# Reading an Interface One Swap at a Time: A Two-Helix Minibinder on a TrmB-Family Domain

The target was the N-terminal domain-containing protein of a TrmB-type transcription regulator from bacteria. Its sequence:
MAEISENLLKTLGLNAMQAQVYVAALELGEATMQALARKSGVNRSTIYTFIDELKARGFILEGRKHKRNVYSAAHPEALVEMQQSKVAELQRLLPELMAINNKSDKKPRVTFYEGFSGVEEVYNDQLREKKEILAYEDLEALLGELPERMSYWFPAERAKRDILIRSISRDVPLAREFSKRNRGLLRETKFITAPKFKTDINIYGDKVALIDLQASSPFAVIIENHNLAETMRTVWKQLWDKLGPVVG

The binder was a 63-residue minibinder:
MKRTVRITSDSDPEDRARAKYLEDLLNSVLASATSETRERRLFRLVKSLAEPFRAAGFTVELR

Modelled complex:
């Protein structure tokens, strides 16, 4: 009795007397106010002060039998349906609530990097930040478009600094060959079948780096914003969790 | 006439909320470009997110 009433308080926001009346109504099935008062231990006048609230919230149903008002508890399954409906409604509202939350977000800081020296500076920023890196990689494009020093030096230097990288890599023979070095480079890889996307995308700390591998004049950007980095990390992890086994 | 991206999801409400946030923020980033040359280059980078995002279950439209 007390344990059930206490759980109803925690779960449904009923006060102690309201919970006692609801449980009494469940036990009795269909009851006069007199029977509810007797069974619940709450006097009749007190029940009258909140019975309309219980009816409005869907816990109690009022009917009439033999010219008397009778009361019954909503079926417990109906209470579950009410909660599920509230969850569904909140879920439908979530995009708007997130939009409001995003308005209070700090403005993103966007820094542009041009040419091969600009791309090198992006990798140097990652080494300075010293945070785990979550990546999307097109190694065929990266190794084909960047100088060999940048393509092989960065993974080695990152590993020396104990910076772990987890990479979702486009599944091509060159990427599979490179991944044989994963243990020595503090790398973990999962492969994805996808068209060329020709970009190196890195999420680290509060930053997202995008490096364009499609041009003879490389271009990159670092976008610094806490909520963006966290959101992109979440999206990255959703994909990572769906992919096959780790290499490394 | 700035270039924009639309990101949507047909899955659960959390994915739809993340899609809307990503769309709004990336369009804000695109709008921050101070020259047409930078806007084109930045749009190309944002465009490269399409395949990773599609693989994660999002629909990405570029306009």
């Amino acid at each position: 009795m007390a344990e059930i009433s206490e759980n109803l308080l925690k779960t449904l926001g009923l006060n102690a007397m309201q919970a006692q009346v609801y449980v009494a109504a469940l036990e009795l099935g269909e009851a006069t106010m007199q029977a509810l008062a007797r069974k619940s231990g709450v006097n009749r006048s007190t029940i009258y002060t909140f019975i309309d609230e219980l009816k409005a919230r869907g816990f109690i149903l009022e009917g009439r039998k033999h010219k008397r008002n009778v009361y019954s508890a909503a079926h417990p399954e109906a209470l579950v349906e009410m909660q599920q409906s509230k969850v569904a409604e909140l879920q439908r509202l979530l995009p708007e609530l997130m939009a409001i939350n995003n308005k209070s977000d700090k403005k993103p800081r966007v820094t542009f990097y041009e040419g091969f020296s600009g791309v090198e500076e992006v990798y140097n920023d990652q080494l300075r930040e010293k945070k785990e890196i979550l990546a999307y990689e097109d190694l065929e494009a990266l190794l084909g478009e960047l100088p060999e020093r940048m393509s092989y030096w960065f993974p080695a230097e990152r590993a020396k600094r104990d910076i772990l990288i987890r990479s979702i890599s486009r599944d091509v023979p060159l990427a599979r060959e490179f991944s044989k070095r994963n243990r020595g480079l503090l790398r973990e890889t999962k492969f994805i079948t996808a068209p060329k996307f020709k970009t190196d995308i890195n999420i680290y700390g509060d930053k997202v780096a995008l490096i364009d591998l499609q041009a003879s004049s490389p271009f990159a950007v670092i976008i610094e914003n806490h909520n963006l980095a966290e959101t992109m990390r979440t999206v990255w992890k959703q994909l990572w969790d769906k992919l096959g086994p780790v290499v490394g | 006439m700035k270039r924009t991206v639309r990101i949507t999801s047909d899955s659960d409400p959390e994915d739809r909320a993340r899609a809307k946030y990503l769309e709004d923020l990336l369009n804000s980033v695109l709008a921050s470009a101070t020259s047409e040359t930078r806007e084109r280059r930045l749009f190309r980078l944002v465009k490269s997110l399409a395949e990773p995002f599609r693989a994660a279950g999002f629909t990405v439209e570029l306009r």

Two binder helices did most of the work in the starting design. Helix 1 ran along target helix residues such as L94, M98, N102, L228 and T231, with V29 reaching P108, V110 and I223. Helix 2 crossed the target's strands. There L42, L45 and L49 covered a greasy strip that included F112, L210 and V221, while R41 paired with E114 and R44 with D212. Near the end of helix 2, P52 and F53 met Y136, M232 and V235.

All structures here are computed, and every change in binding is a model's forecast, not a laboratory observation. Each mutant was compared with the parent, the best design so far, and replaced it only if it was predicted to do better.

## Helix 1 along the target's helices

The first mutant carried A17M. In the parent, A17 was a small contact on helix 1, touching the target's L94, P95 and M98. The longer side chain was predicted to bind more weakly, so the parent kept its alanine. M17 touched only M98, and nearby P13 lost Q91 while D15 lost its hydrogen bond to Q238. Methionine was probably too bulky for a spot that alanine filled neatly.

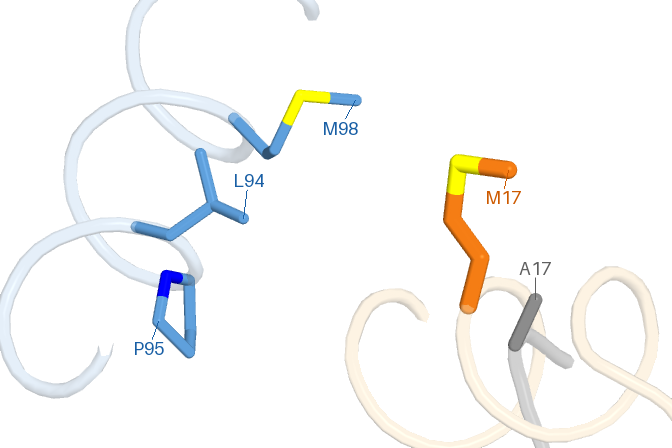
A17M, with the old side chain in gray, the new one in orange and the target's L94, P95 and M98 in blue. Throughout, dashed lines are the polar contacts of just the one model drawn; the text counts only contacts that most of the models share.

The second mutant combined P13Y and V29H. P13 had rested on Q91 near the start of helix 1, while V29, near its other end, had nestled against P108, V110 and I223. Predicted affinity fell sharply, and the parent stayed. Y13 found no lasting partner on the target, and H29 kept P108 and I223 but lost V110. A more polar ring is a plausible misfit beside V110 and I223, though the pair was never separated.

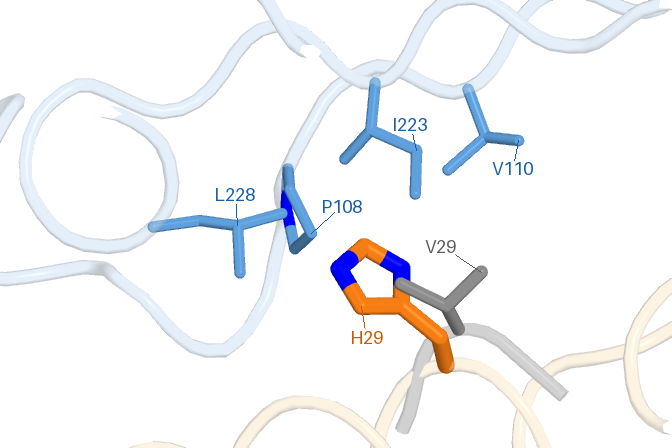
V29H, shown with the target's P108, V110, I223 and L228.

## Helix 2, from its far end to the charged middle

The next mutant held a single swap, P52F, late in helix 2. P52 had touched only Y136 of the target. This mutant outperformed the parent in silico and took its place. F52 still met Y136 and now also reached I201, M232, V235, W236 and L239, at the small cost of L45's contact with I211 and E51's with P195. The likely reason is size: a large hydrophobic side chain could cover a greasy patch that proline left mostly bare.

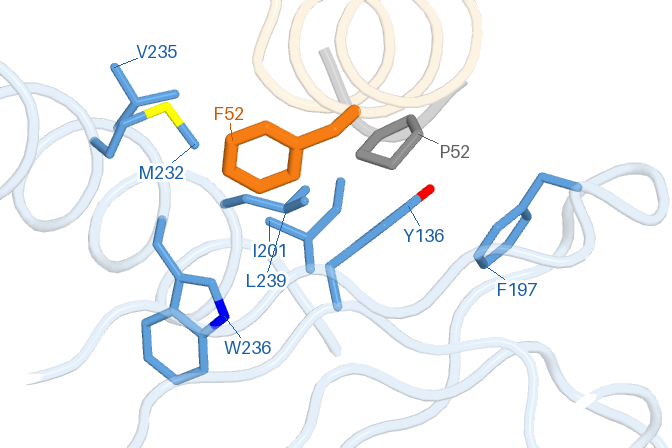
P52F, shown with the target's Y136, F197, I201, M232, V235, W236 and L239.

With F52 in the parent, the following mutant paired R38L with A56W. R38, early in helix 2, had lain against F112, and A56, near the helix's end, had used its backbone to hydrogen-bond to K242. The pair caused a large predicted loss, and the parent was kept. L38 touched F112 and F219, and W56 covered V235, Q238 and L239, so the new side chains did find partners. Elsewhere, Y21 lost its contacts with L228 and R18 lost T234. Fitting in a bulky tryptophan may have disturbed helix 1, but the contacts do not prove it.

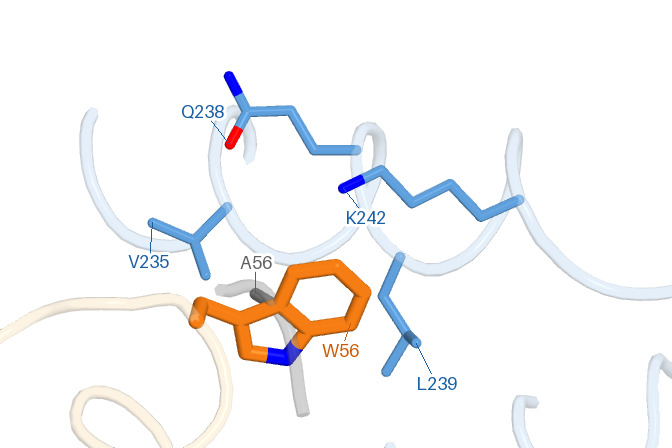
A56W, shown with the target's V235, Q238, L239 and K242.

R44Y and E51V came together in the next mutant. R44, in the middle of helix 2, had formed a salt bridge with the target's D212, while E51 had only grazed Y136. The mutant was predicted to bind more weakly and was set aside. Y44 leaned on D212 and Q214 and hydrogen-bonded to Q214, and V51 met F197. Tyrosine cannot replace the positive charge facing D212, which may explain some of the loss, although E51V could have contributed.

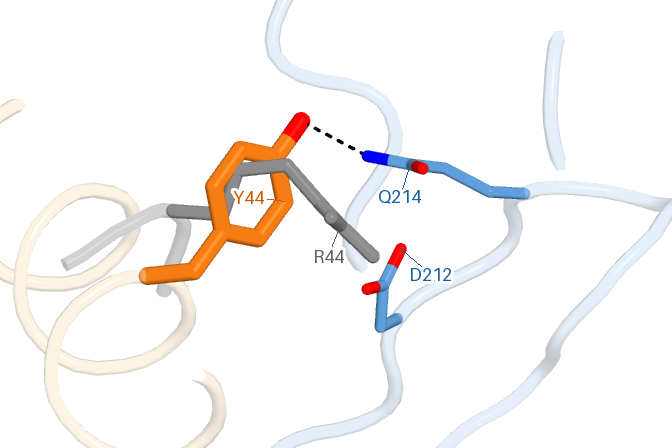
R44Y, shown with the target's D212 and Q214.

The same arginine was then tested alone, as R44L, against a parent in which it still paired with D212. The result was again a predicted loss, and the arginine stayed. L44 made no lasting contact with the target, and a new hydrogen bond from R41 to the backbone of S217 did not make up for it. With only one swap in play, the likeliest cause is the missing charge pair.

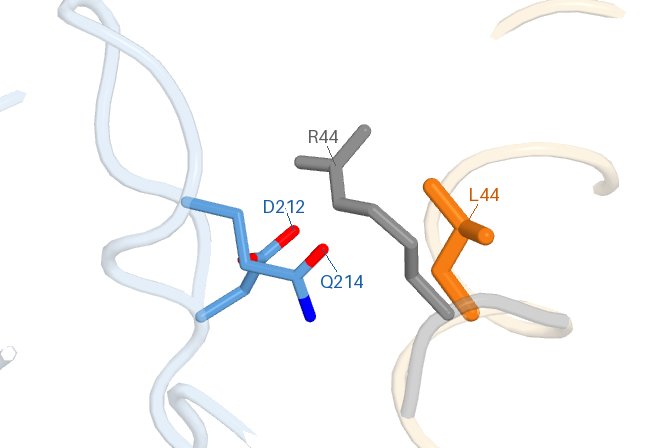
R44L, shown with the target's D212 and Q214.

## Helix 1 around N227 and P108

Y21 sat mid-helix 1 and was one of the busiest residues in the parent. It touched the target's N227, L228 and T231, and hydrogen-bonded to N225 and to the backbone of L228. One mutant combined Y21R with F58D, the latter replacing a loop phenylalanine that had rested on V235. Predicted binding was greatly diminished, so neither swap was carried forward. R21 only brushed T231, and D58 touched nothing steadily. Both swaps put charge where a ring had made contact, which probably suited these surfaces poorly, but the blame cannot be divided between them.

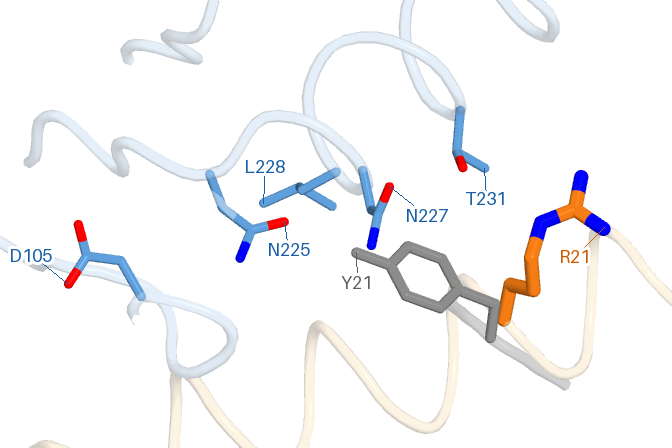
Y21R, shown with the target's D105, N225, N227, L228 and T231.

Another mutant changed the same tyrosine to valine, Y21V, along with S28E. S28, further along helix 1, had barely met P108. This mutant was predicted to bind more tightly and became the parent. V21 touched M98 and T231 without any of the tyrosine's hydrogen bonds, and E28 lay against P108. Meanwhile L25 gained N225 and N227, and L26 gained L228. The smaller valine may have let these leucines settle closer, but the share owed to each swap is unknown.

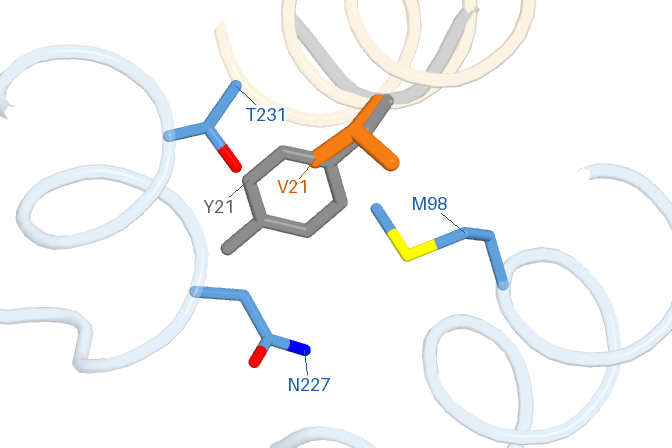
Y21V, with the old binder laid onto the new pose, shown with the target's M98, N227 and T231.

From this new parent, P13E and L25F were tried together. P13 now only skimmed Q91 and P95, whereas L25 touched P108, N225, N227 and L228. The pair underperformed in silico, and the parent remained. E13 had no stable partner. F25 met P108, I223 and L228 but gave up both asparagines, while V29 lost P108 and V110. The larger ring may have crowded its neighbors, though P13E was not tested apart.

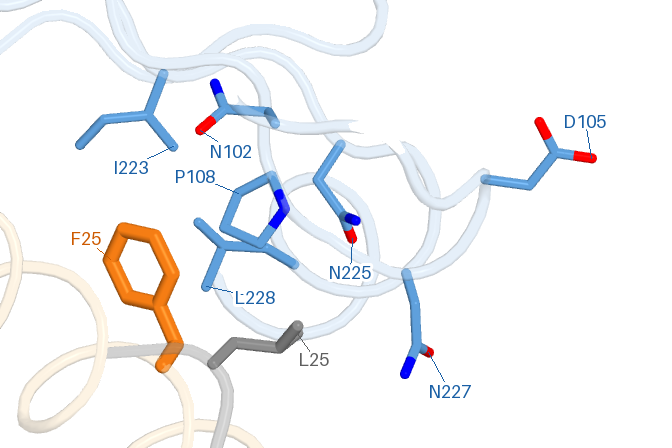
L25F, shown with the target's N102, D105, P108, I223, N225, N227 and L228.

E28D and R38N made a milder pair. E28 had packed against P108 from helix 1, and R38 against F112 from helix 2. Predicted affinity was essentially unchanged, so the parent was retained. D28 kept P108 and added a salt bridge with K107, while N38 kept F112. Both acids carry the same charge, which fits the small effect, but why the extra salt bridge brought no benefit is not clear from the contacts.

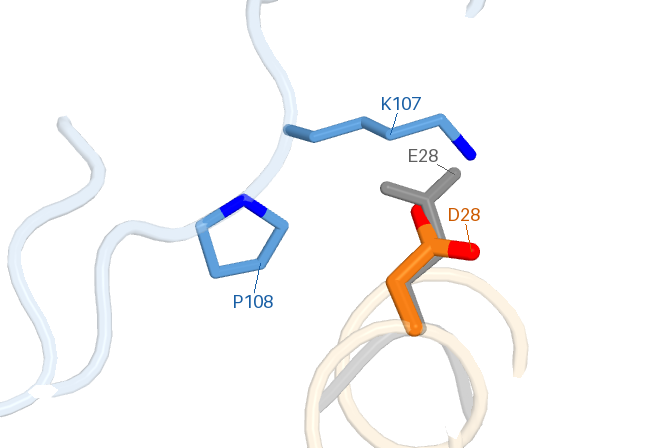
E28D, shown with the target's K107 and P108.

## Helix 2 between D212, E114 and M232

R44Q and F53Y were swapped together. In the parent, R44 paired with D212 and also lay on F219, while F53 packed against M232. The mutant was predicted to bind more weakly, and the parent held its place. Q44 lost its target contacts and Y53 hardly met M232. R41 turned from E114 to D212, and R38 picked up E114. Those rearranged charges evidently did not restore the prediction; glutamine's lack of charge is one plausible reason.

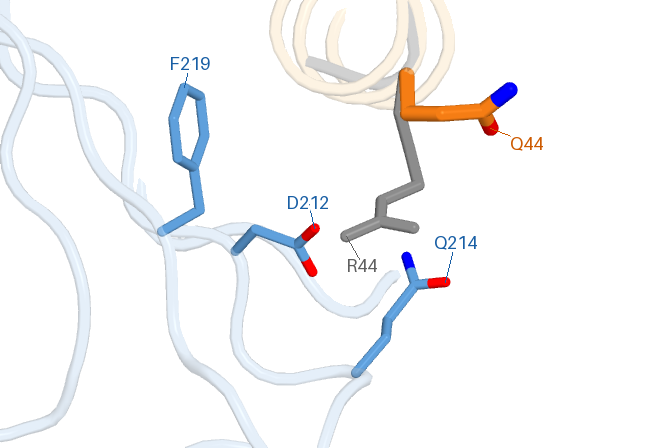
R44Q, shown with the target's D212, Q214 and F219.

A further mutant changed both central arginines, as R41E and R44H. R41 had formed a salt bridge with E114, R44 had formed one with D212, and both had touched F219. Predicted binding barely moved, and the parent carried on. E41 stayed on F219 but placed a negative charge near E114, H44 hydrogen-bonded to D212, and R38 formed a new salt bridge with E114. That new pairing may have offset the unfavorable charge at position 41.

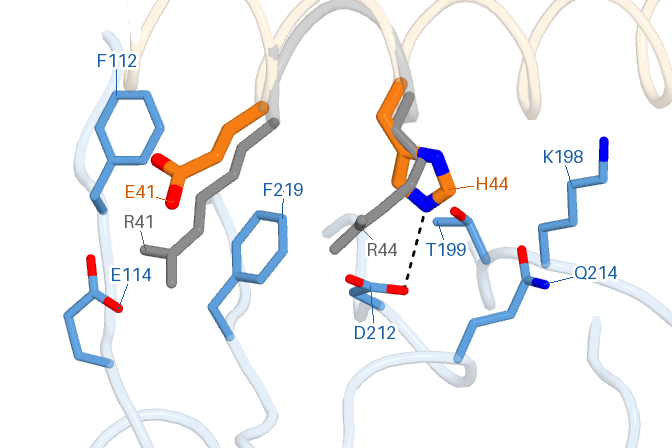
R41E and R44H, shown with the target's F112, E114, K198, T199, D212, Q214 and F219.

E14Q and L45R came next. E14, early in helix 1, had packed on L94, and L45, at the center of helix 2, had covered L210, D212, F219 and V221. This mutant was predicted to bind less tightly, and its swaps were dropped. Q14 still touched L94. R45 gained a hydrogen bond to T199 and a salt bridge with D212, but lost V221, and R44 lost both D212 and F219. A charged side chain probably suits this largely greasy strip less well than leucine, and its salt bridge came as R44's disappeared.

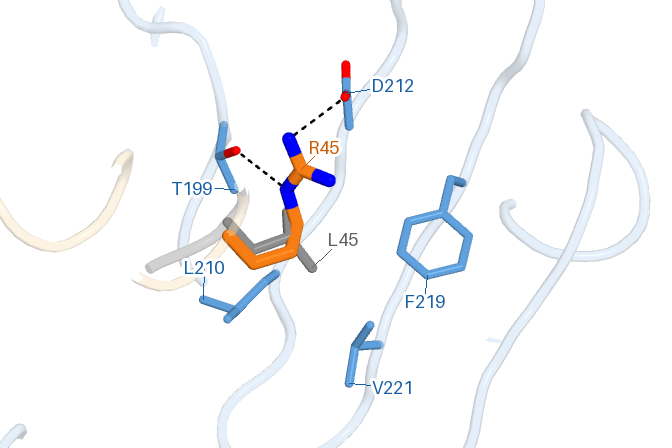
L45R, shown with the target's T199, L210, D212, F219 and V221.

F53K was tested alone. The phenylalanine had rested on M232 near the end of helix 2. The swap brought a large predicted loss, and F53 stayed. K53 kept no steady contact with the target, and although L22 gained M232, L26 lost L228. Exchanging a greasy ring for a positive charge beside M232 is the simplest explanation.

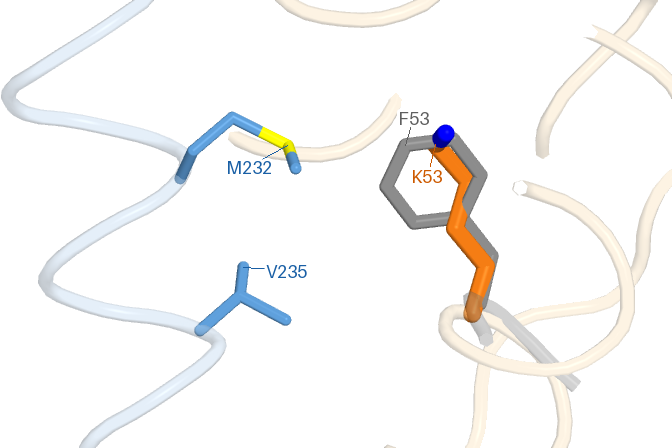
F53K, shown with the target's M232 and V235.

## Helix 2 from F112 to Y136

S48Y and F52W enlarged two side chains at once. S48 had hydrogen-bonded to T199, while F52 spanned Y136, I201, M232, V235, W236 and L239. The double mutant underperformed in silico and did not replace the parent. Y48 packed on K198 and T199 without the hydrogen bond, and W52 kept every partner except L239. The added bulk may have fitted poorly, but neither swap can be singled out.

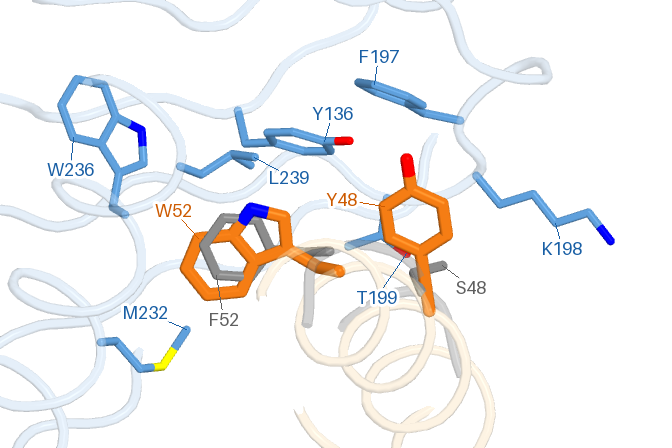
S48Y and F52W, shown with the target's Y136, F197, K198, T199, M232, W236 and L239.

R38E reversed the charge of a residue whose contact in the parent was with F112. Predicted affinity stayed about level, and the parent kept its arginine. E38 still lay on F112, which suggests that charge at this position mattered little to the prediction.

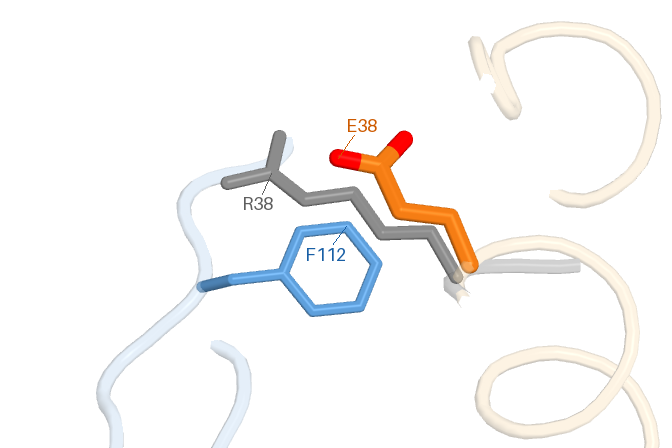
R38E, shown with the target's F112.

R38Q and L45I formed another pair, with R38 on F112 and L45 on L210, D212, F219 and V221. The prediction again showed no clear change, and the parent stayed. Q38 held F112, and I45 kept L210, F219 and V221. Isoleucine is as greasy as leucine and similar in size, which fits the outcome.

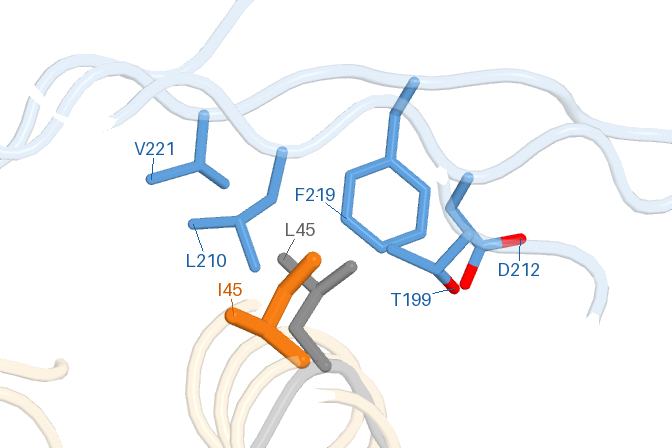
L45I, shown with the target's T199, L210, D212, F219 and V221.

F52L trimmed the large ring that had reached Y136, I201, M232, V235, W236 and L239. Its predicted binding was on par with the parent's, so F52 remained. L52 touched only Y136, while A55 gained L239. The lost contacts would suggest a penalty that the prediction did not show, and the contacts do not explain why.

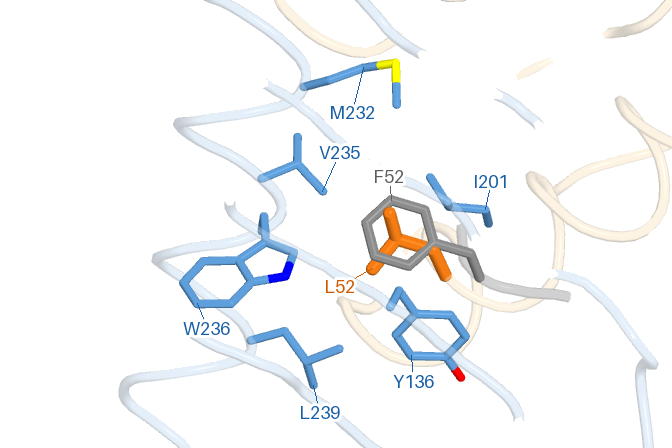
F52L, shown with the target's Y136, I201, M232, V235, W236 and L239.

The parent left standing was the best design overall. It carried P52F, Y21V and S28E, and was predicted to bind far more tightly than the starting design:
MKRTVRITSDSDPEDRARAKVLEDLLNEVLASATSETRERRLFRLVKSLAEFFRAAGFTVELR

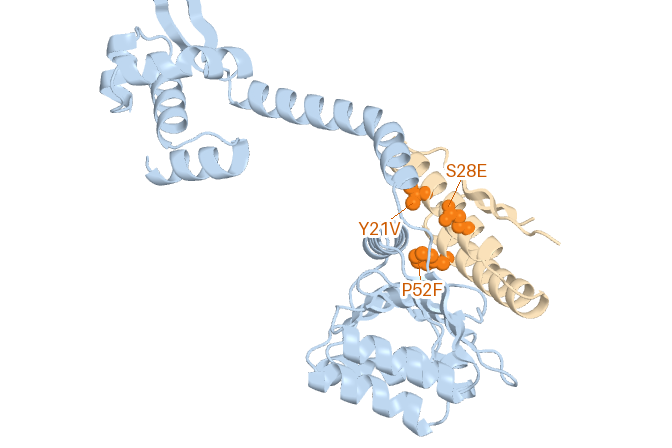
The whole final complex, with the target in pale blue, the binder in pale orange and the side chains that differ from the start as orange spheres.

## What this target wants from a binder

The predictions favor a greasy end to helix 2. Position 52 wants a sizeable hydrophobic side chain: phenylalanine improved on proline, and leucine did about as well as phenylalanine. Tryptophan appeared only in a weaker double mutant, so its own effect is unsettled. Position 53 favors phenylalanine against M232, and lysine there should be avoided.

In the middle of helix 2, position 45 favors leucine or isoleucine over the strands, while arginine came with a loss in a pair. Position 44 should answer D212. Arginine does so with its charge, and histidine held up alongside R41E, but leucine alone cost binding, and tyrosine and glutamine each sat in weaker pairs. Position 38 is forgiving: glutamate alone changed little, as did asparagine and glutamine in pairs.

Along helix 1, position 17 favors a small alanine over methionine. Valine at 21 and an acid at 28 arrived together in a better design, so their separate merits remain open. Leucine at 25 and valine at 29 look worth keeping, since their replacements appeared only in weaker pairs. The broader lesson is to match greasy side chains to greasy patches, keep a partner for D212, and be wary of adding bulk where a small residue already fits.